# Reading a nanobody's interface with FliS

The starting design is a nanobody modelled against a largely helical face of FliS, a flagellar biosynthetic protein from Polynucleobacter. All structures and binding effects here come from computation, not experiment.

Target sequence: MNKAALKYADGNNLTSVMAADARELIVLIHERIFDHLTTAKKALENDQMPADSFVKASDLIIKGLLGCLDYKKGKEIAENLSVIYLWSIQELISARAERSADKVQDVINTLTPLYEAWVEISDRV

Starting binder: DVQLVESGGGLVQAGGSLGLSCAASGTISNIIFMGWYRQAPGKQREMVATSIEDDRTIYADSAKGRFTISRDNAKNTVYLQMNSLKPEDTAVYYCNYLVWDDSGNLLSYWGQGTQVTVSS

Predicted complex (target, then binder):
């Protein structure tokens, strides 16, 4: 999944599917997702069940990221990003069920290049 | 207490068409996604198509232009119309519902699967 995320980290592609006034919010949403994922990974490494962190990260991906994509202006790009975000949600469900810190890290690794691309676009404005 | 039941699988020749359906037995509320996944022998399960809302759909690259997902919200039923089938589409097809339960947990329900076999 990391290679797919890198393919879509081109800033020109991202601007076609996200309103300019939402870009800073999308960066903040990714940061909140990473906070929850990092918390979940650390808890799993200490044999704790971080149910609240899983719920909050998944909710931010569903409502904050998938909910912000403009399918009418960039249907193919929005669909491809949605595949990555949907994969992330399903992987987090599996990570919780299996208590797998490695699967949480896989989601972090997959989302990181998208986040970095959003940061570059947000800094330009 | 919720069961997803697929139907419509079978044997079809390349170039043919097949329609799949998936219905939920039992009460489901707060459905987020209804979708179709498939697993070919020796491969991992992969997403084929997902319906978020009536007008928002997500397709895997392999399905675009050939497969169409639709839903009947009154029946909590999701459909997959598969056209221009290829031998590479041979797989067990699973429906998947993603839901929020009453406690705010995210749950993923899966059907038992229906075999689709496309002969050359």
């Amino acid at each position: 999944m990391n290679k797919a995320a890198l393919k879509y980290a081109d800033g020109n592609n991202l601007t076609s599917v996200m309103a300019a006034d939402a870009r800073e919010l999308i960066v903040l949403i990714h940061e909140r997702i990473f906070d929850h994922l990092t918390t979940a990974k650390k808890a799993l490494e200490n044999d704790q069940m971080p149910a609240d962190s899983f719920v909050k990260a998944s909710d931010l991906i569903i409502k904050g990221l998938l909910g912000c994509l403009d399918y009418k202006k960039g249907k193919e790009i929005a669909e491809n990003l949605s595949v990555i975000y949907l994969w992330s949600i399903q992987e987090l469900i599996s990570a919780r069920a299996e208590r797998s810190a490695d699967k949480v890290q896989d989601v972090i690794n997959t989302l990181t290049p998208l986040y970095e691309a959003w940061v570059e676009i947000s800094d330009r404005v | 207490d919720v069961q997803l039941v697929e139907s419509g699988g079978g044997l079809v020749q390349a170039g043919g068409s097949l329609g799949l359906s998936c219905a939920a037995s039992g009460t489901i509320s707060n459905i987020i996604f209804m979708g179709w996944y498939r697993q070919a022998p020796g491969k991992q399960r992969e997403m084929v198509a997902t319906s978020i809302e009536d007008d928002r759909t997500i397709y895997a690259d392999s399905a675009k232009g050939r497969f169409t997902i639709s839903r009947d919200n009154a029946k909590n039923t999701v459909y997959l119309q598969m056209n221009s089938l290829k031998p590479e589409d041979t797989a067990v097809y699973y429906c998947n519902y993603l839901v929020w339960d009453d406690s705010g947990n995210l749950l993923s329900y899966w059907g038992q699967g229906t075999q689709v076999t496309v002969s050359s």

Residues are numbered sequentially along each chain, without an antibody numbering scheme.

The binder's I32, F33, T50, W100 and L106 cover a hydrophobic patch formed by the target's I62, L66, L86, I89 and I93. Beside it, the binder's Y37, N96 and S108 hydrogen-bond to target Q90. Elsewhere, binder R56 lies against target Y71, and binder K64 forms a salt bridge with target E79.

Every substitution is in the binder, and each variant is built from and compared with the best design so far.

## Polar contacts at the edges

Problem: Binder T57 in CDR2 grazes target E79, while N96 in CDR3 hydrogen-bonds to target Q90. How do T57Q and N96A together change predicted affinity?

Solution: They probably lower it greatly, and no reliable pose emerges. Alanine cannot make asparagine's hydrogen bond, a plausible cause, though T57Q may contribute.

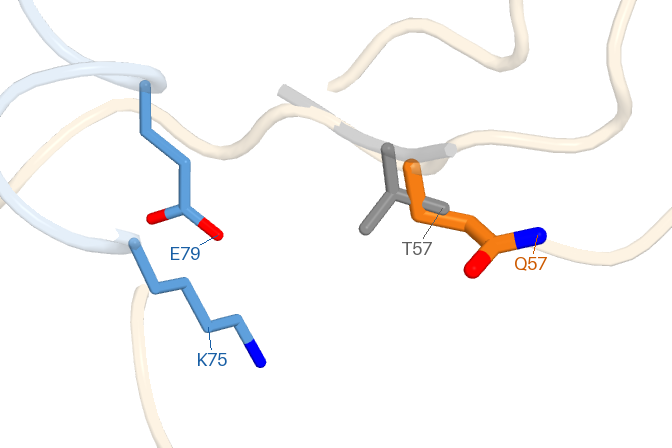
T57Q near target K75 and E79, with the old side chain gray, the new one orange and target residues blue. Dashes in these pictures mark polar contacts in a single prediction; the text counts only contacts that most of the models share.

Problem: Binder S108 in CDR3 hydrogen-bonds to target Q90 and touches I93. Could S108K boost predicted binding?

Solution: No, it likely reduces binding sharply, leaving the binder's placement uncertain. A long, charged lysine probably fits poorly where a small hydroxyl meets Q90.

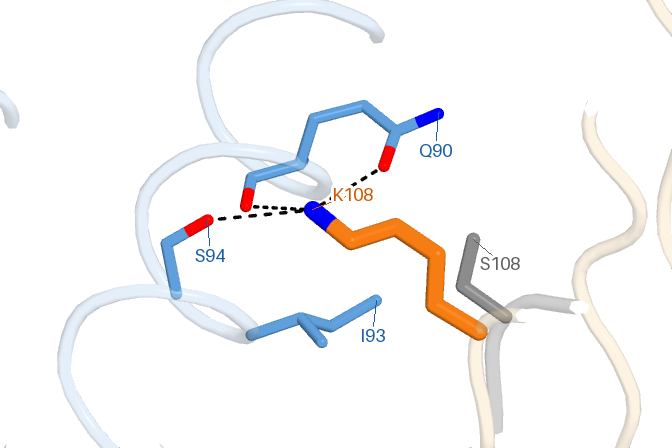
S108K with target Q90, I93 and S94.

## CDR2 and the neighbouring loops

Problem: Binder I58 in CDR2 rests on target S82, and N105 in CDR3 hydrogen-bonds to target R96. Can you tell whether I58L with N105S damages the modelled interface?

Solution: No, binding likely holds, though without a gain to carry forward. Leucine keeps S82 and reaches E79, serine still bonds to R96, and binder L98 picks up target I93. Both replacements seem to do their predecessors' jobs.

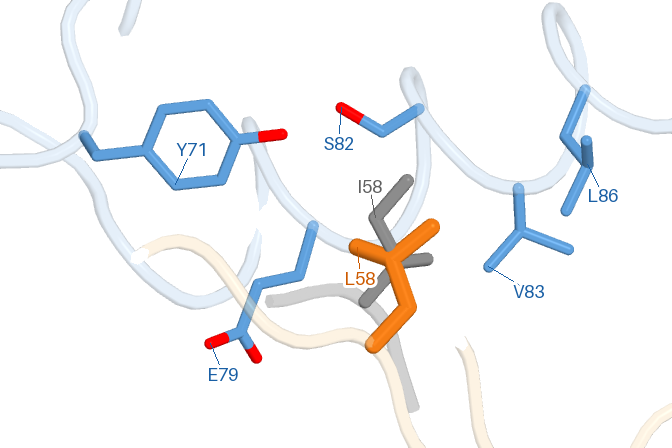
I58L with target Y71, E79, S82, V83 and L86.

Problem: Return to binder T57, beside target E79, and I58, on target S82. Compared with the best design so far, does a variant with T57V and I58Y have improved predicted binding?

Solution: No, predicted binding declines steeply, and the pose is unreliable. Tyrosine may be too bulky against this helix, but valine's removal of the threonine hydroxyl could also matter.

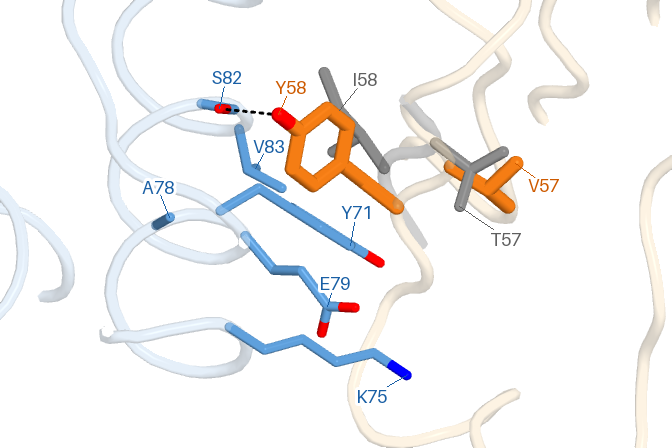
I58Y and T57V with target Y71, K75, A78, E79, S82 and V83.

Problem: Binder T50 in CDR2 sits against target L86. Is the binder expected to bind better with T50V?

Solution: No, it is predicted to bind about the same, so T50 stays. Valine keeps the L86 contact, while binder L106 gains target S58 and binder F33 loses target L66. Threonine and valine are similarly shaped, which suggests that shape matters more here than the hydroxyl.

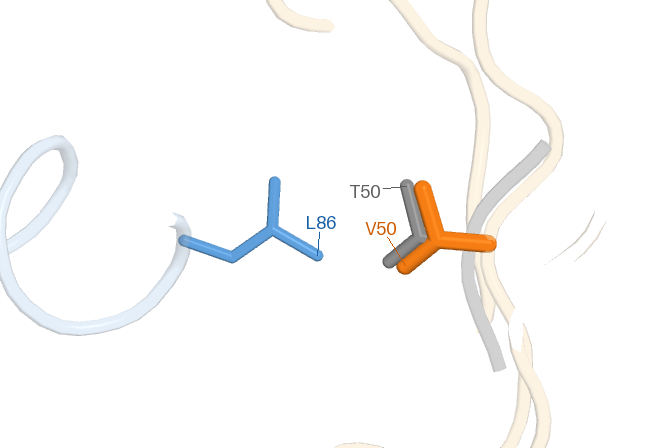
T50V with target L86.

Problem: Binder Y59 in CDR2 only brushes target V83. Say whether Y59L compromises predicted binding.

Solution: No, predicted binding is intact but no better, and the substitution is set aside. Leucine makes no lasting target contact, so the ring was probably contributing little.

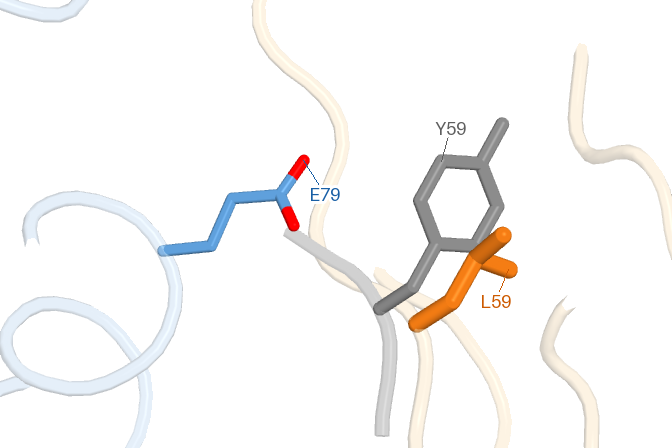
Y59L near target E79.

Problem: Binder I32 in CDR1 leans on target I62. How does I32L change predicted affinity?

Solution: It probably leaves it unchanged, and I32 remains. Leucine also meets I62, and binder L98 gains a contact with target Q90. Either hydrophobic isomer appears to serve.

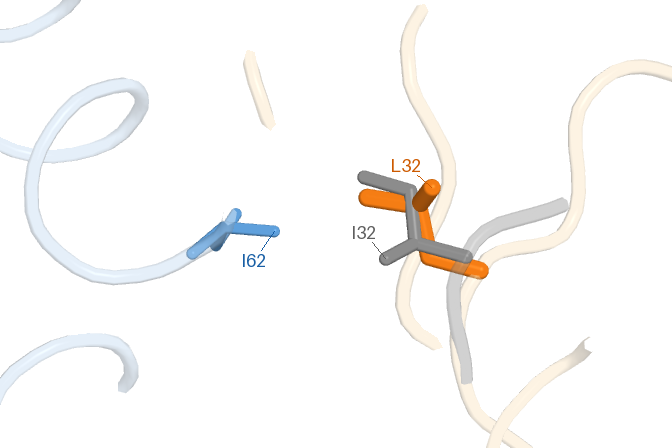
I32L with target I62.

## CDR3 along the helices

Problem: In the binder's CDR3, G104 skims target V55, and S108 meets target Q90 and I93. Could G104L with S108R strengthen predicted binding?

Solution: No, it likely weakens binding severely, and the complex cannot be modelled with confidence. Arginine is the likelier cause, being long and positive like the lysine tried alone at 108, but this pair cannot prove it.

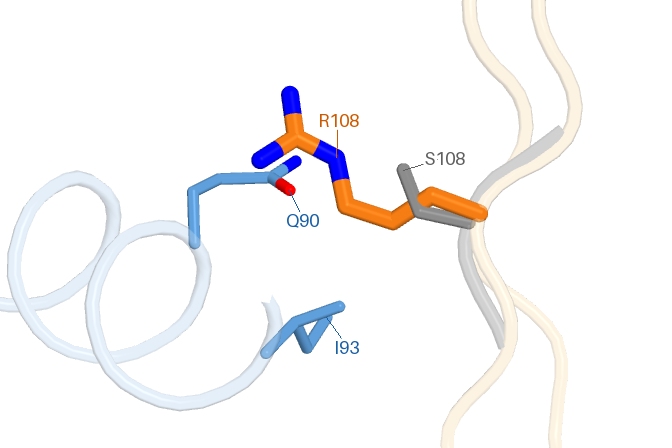
S108R with target Q90 and I93, the variant laid onto the earlier design's pose.

Problem: Binder N96 hydrogen-bonds to target Q90. Can you tell whether N96Q harms the modelled interface?

Solution: Yes, binding likely suffers, and the pose becomes uncertain. Glutamine keeps the amide but is one carbon longer, suggesting that this bond needs the right reach as well as the right chemistry.

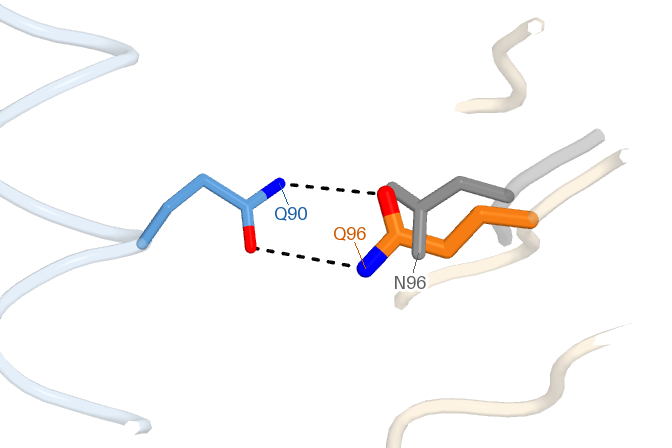
N96Q with target Q90.

Problem: Binder L106 in CDR3 lies against target I62 and I93. Relative to the best design so far, does the L106P variant have improved predicted binding?

Solution: Yes, predicted binding improves, and this becomes the best design so far. Proline keeps I62 and I93 and adds target S58 and I89, although binder S108 loses touch with I93. Its compact ring probably nestles between the helices and may also steady the loop.

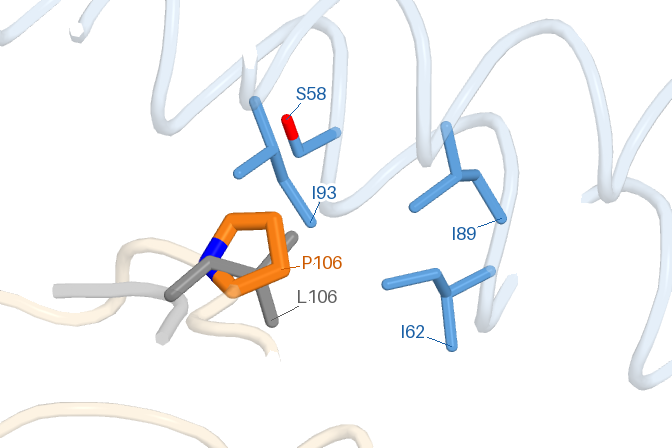
L106P with target S58, I62, I89 and I93.

## The hydrophobic patch and its rim

Problem: With P106 in place, binder T57 grazes target Y71 and E79, and I58 contacts target S82 and L86. Is binding expected to be better with T57M and I58M?

Solution: No, it is predicted to be about the same, and neither is kept. M57 hardly reaches E79, while M58 keeps S82 and trades L86 for V83. Flexible methionine seems to adapt without adding much.

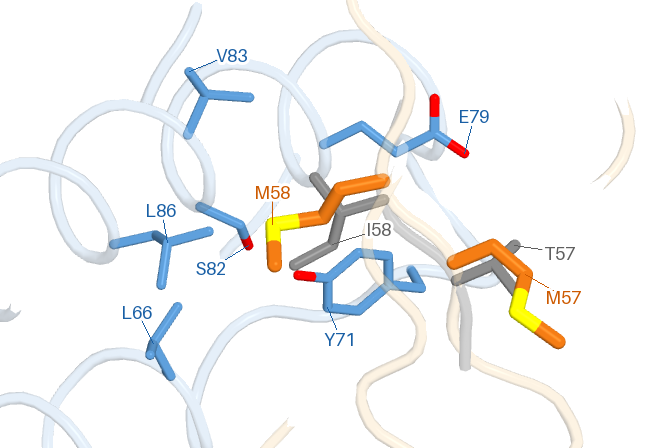
I58M and T57M with target L66, Y71, E79, S82, V83 and L86.

Problem: Binder P106 sits among target S58, I62, I89 and I93, and its neighbour L107 lightly touches I93. Say whether P106E with L107I compromises predicted binding.

Solution: Yes, predicted binding is badly compromised, with no dependable pose. Burying glutamate among isoleucines, near the target's acidic D59, is probably costly, although the effect of L107I is not separated out.

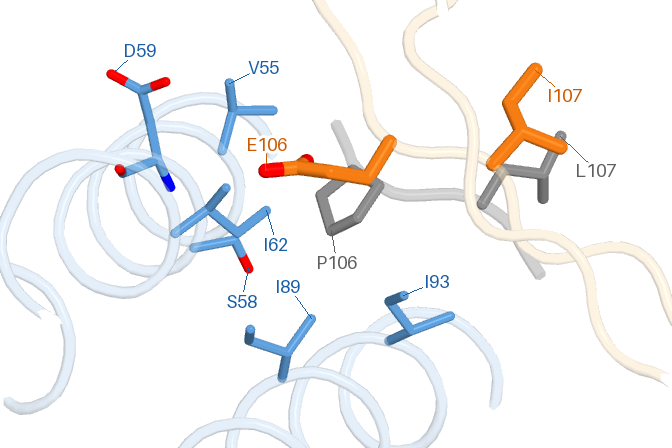
P106E and L107I with target V55, S58, D59, I62, I89 and I93.

Problem: Binder I32 rests on target I62, and I58 on target S82 and L86. How do I32D and I58Y change predicted affinity?

Solution: They probably lower it drastically, and the binder has no convincing placement. Aspartate would put charge against a hydrophobic residue, and tyrosine again may crowd the helix. Either could be responsible.

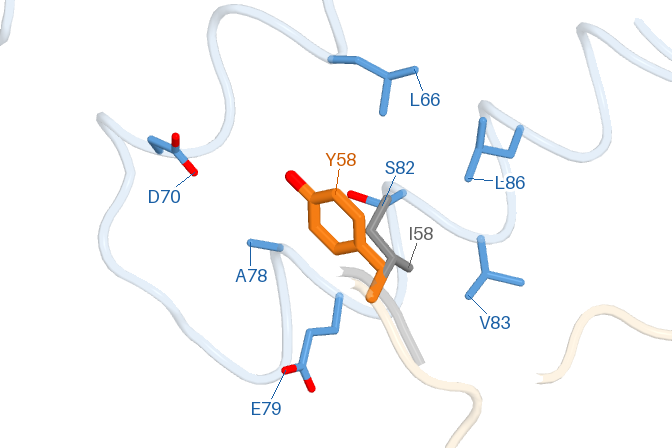
I58Y with target L66, D70, A78, E79, S82, V83 and L86.

Problem: Binder T57 has only slight contact with target Y71 and E79, as G104 does with target V55. Could T57S with G104L boost predicted binding?

Solution: No, binding likely stays level, so neither is retained. S57 just brushes E79, and L104 remains at the fringe of V55. Tolerance of leucine here points further toward S108R as the cause of the earlier loss.

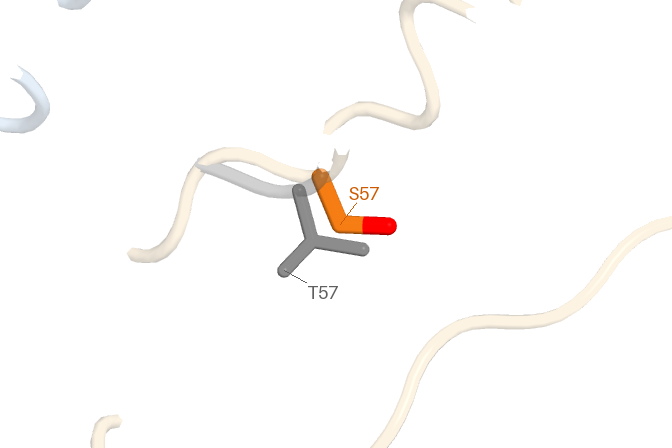
T57S, with no target residue close enough to be drawn.

Problem: In the binder's CDR2, I52 skims target Y71, and Y59 skims target E79 and V83. Can you tell whether I52L with Y59H damages the modelled interface?

Solution: No, the pair likely benefits binding, and both join P106 in the best design so far. L52 still only grazes Y71 and H59 only grazes E79, while binder I58 gains a contact with E79. These small shifts do not clearly explain the gain or show which substitution supplies it.

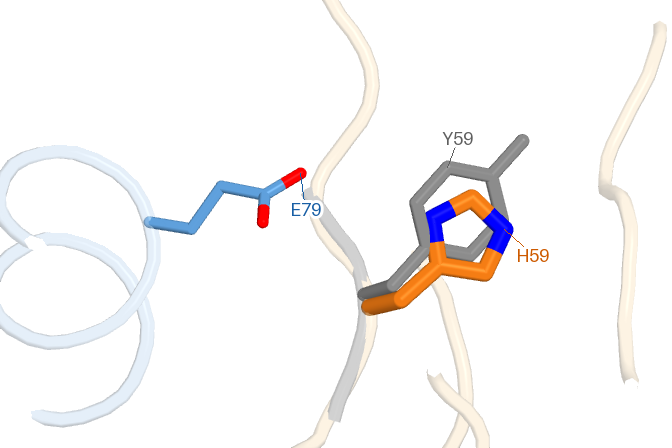
Y59H near target E79.

Problem: Binder F33 in CDR1 lies on target L66 and L86. Compared with the best design so far, does the F33S variant have improved predicted binding?

Solution: Yes, predicted binding improves, and S33 is kept. Serine makes no stable target contact, but binder M47 now reaches target L86, and the backbone of binder H59 hydrogen-bonds to target E79. Removing the large ring may let neighbouring parts of the binder settle closer.

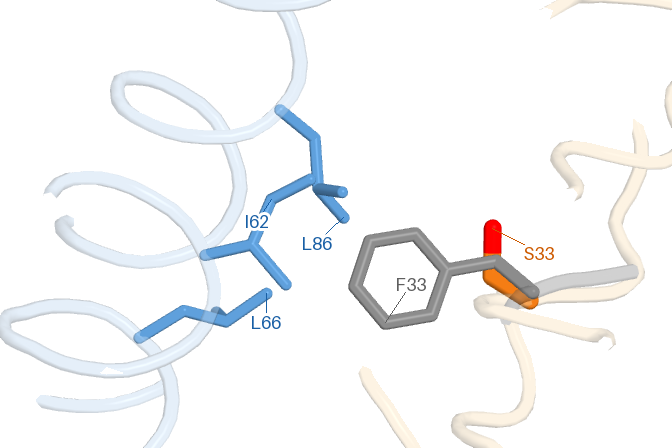
F33S with target I62, L66 and L86.

## The whole interface

The best design overall carries F33S, I52L, Y59H and L106P. It is predicted to bind far better than the start, with a confidently modelled interface.

Final binder: DVQLVESGGGLVQAGGSLGLSCAASGTISNIISMGWYRQAPGKQREMVATSLEDDRTIHADSAKGRFTISRDNAKNTVYLQMNSLKPEDTAVYYCNYLVWDDSGNPLSYWGQGTQVTVSS

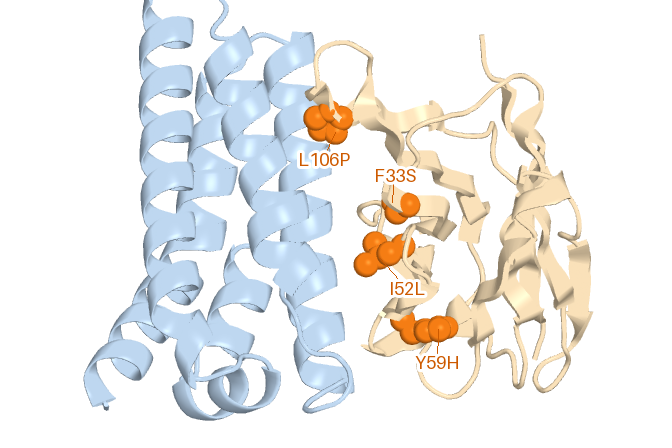
The final complex, with the target pale blue, the binder pale orange and side chains that differ from the start shown as orange spheres.

The predictions favor close, mostly nonpolar cover of the target's hydrophobic patch. Binder P106 sits on target S58, I89 and I93, with L98 also on I89. Binder I32 and W100 cover target I62, M47 and T50 cover L86, and L52 meets L66. Isoleucine or leucine suits binder position 32, threonine or valine suits 50, and serine is preferred to phenylalanine at 33.

Around that patch, the predictions favor short polar side chains, N96 and S108, bonding to target Q90, and a medium-sized, nonaromatic hydrophobic residue at binder position 58 against target S82. The final model also bonds binder R56 to the backbone of target L66 and holds target E79 with binder K64 and the H59 backbone. Binder D61 pairs with target K7, though it lies close to the like-charged E76.

The predictions argue against lengthening N96 or placing a long, positive side chain at 108. Acidic residues at 32 or 106 and tyrosine at 58 also look best avoided, although each was tested only alongside another substitution.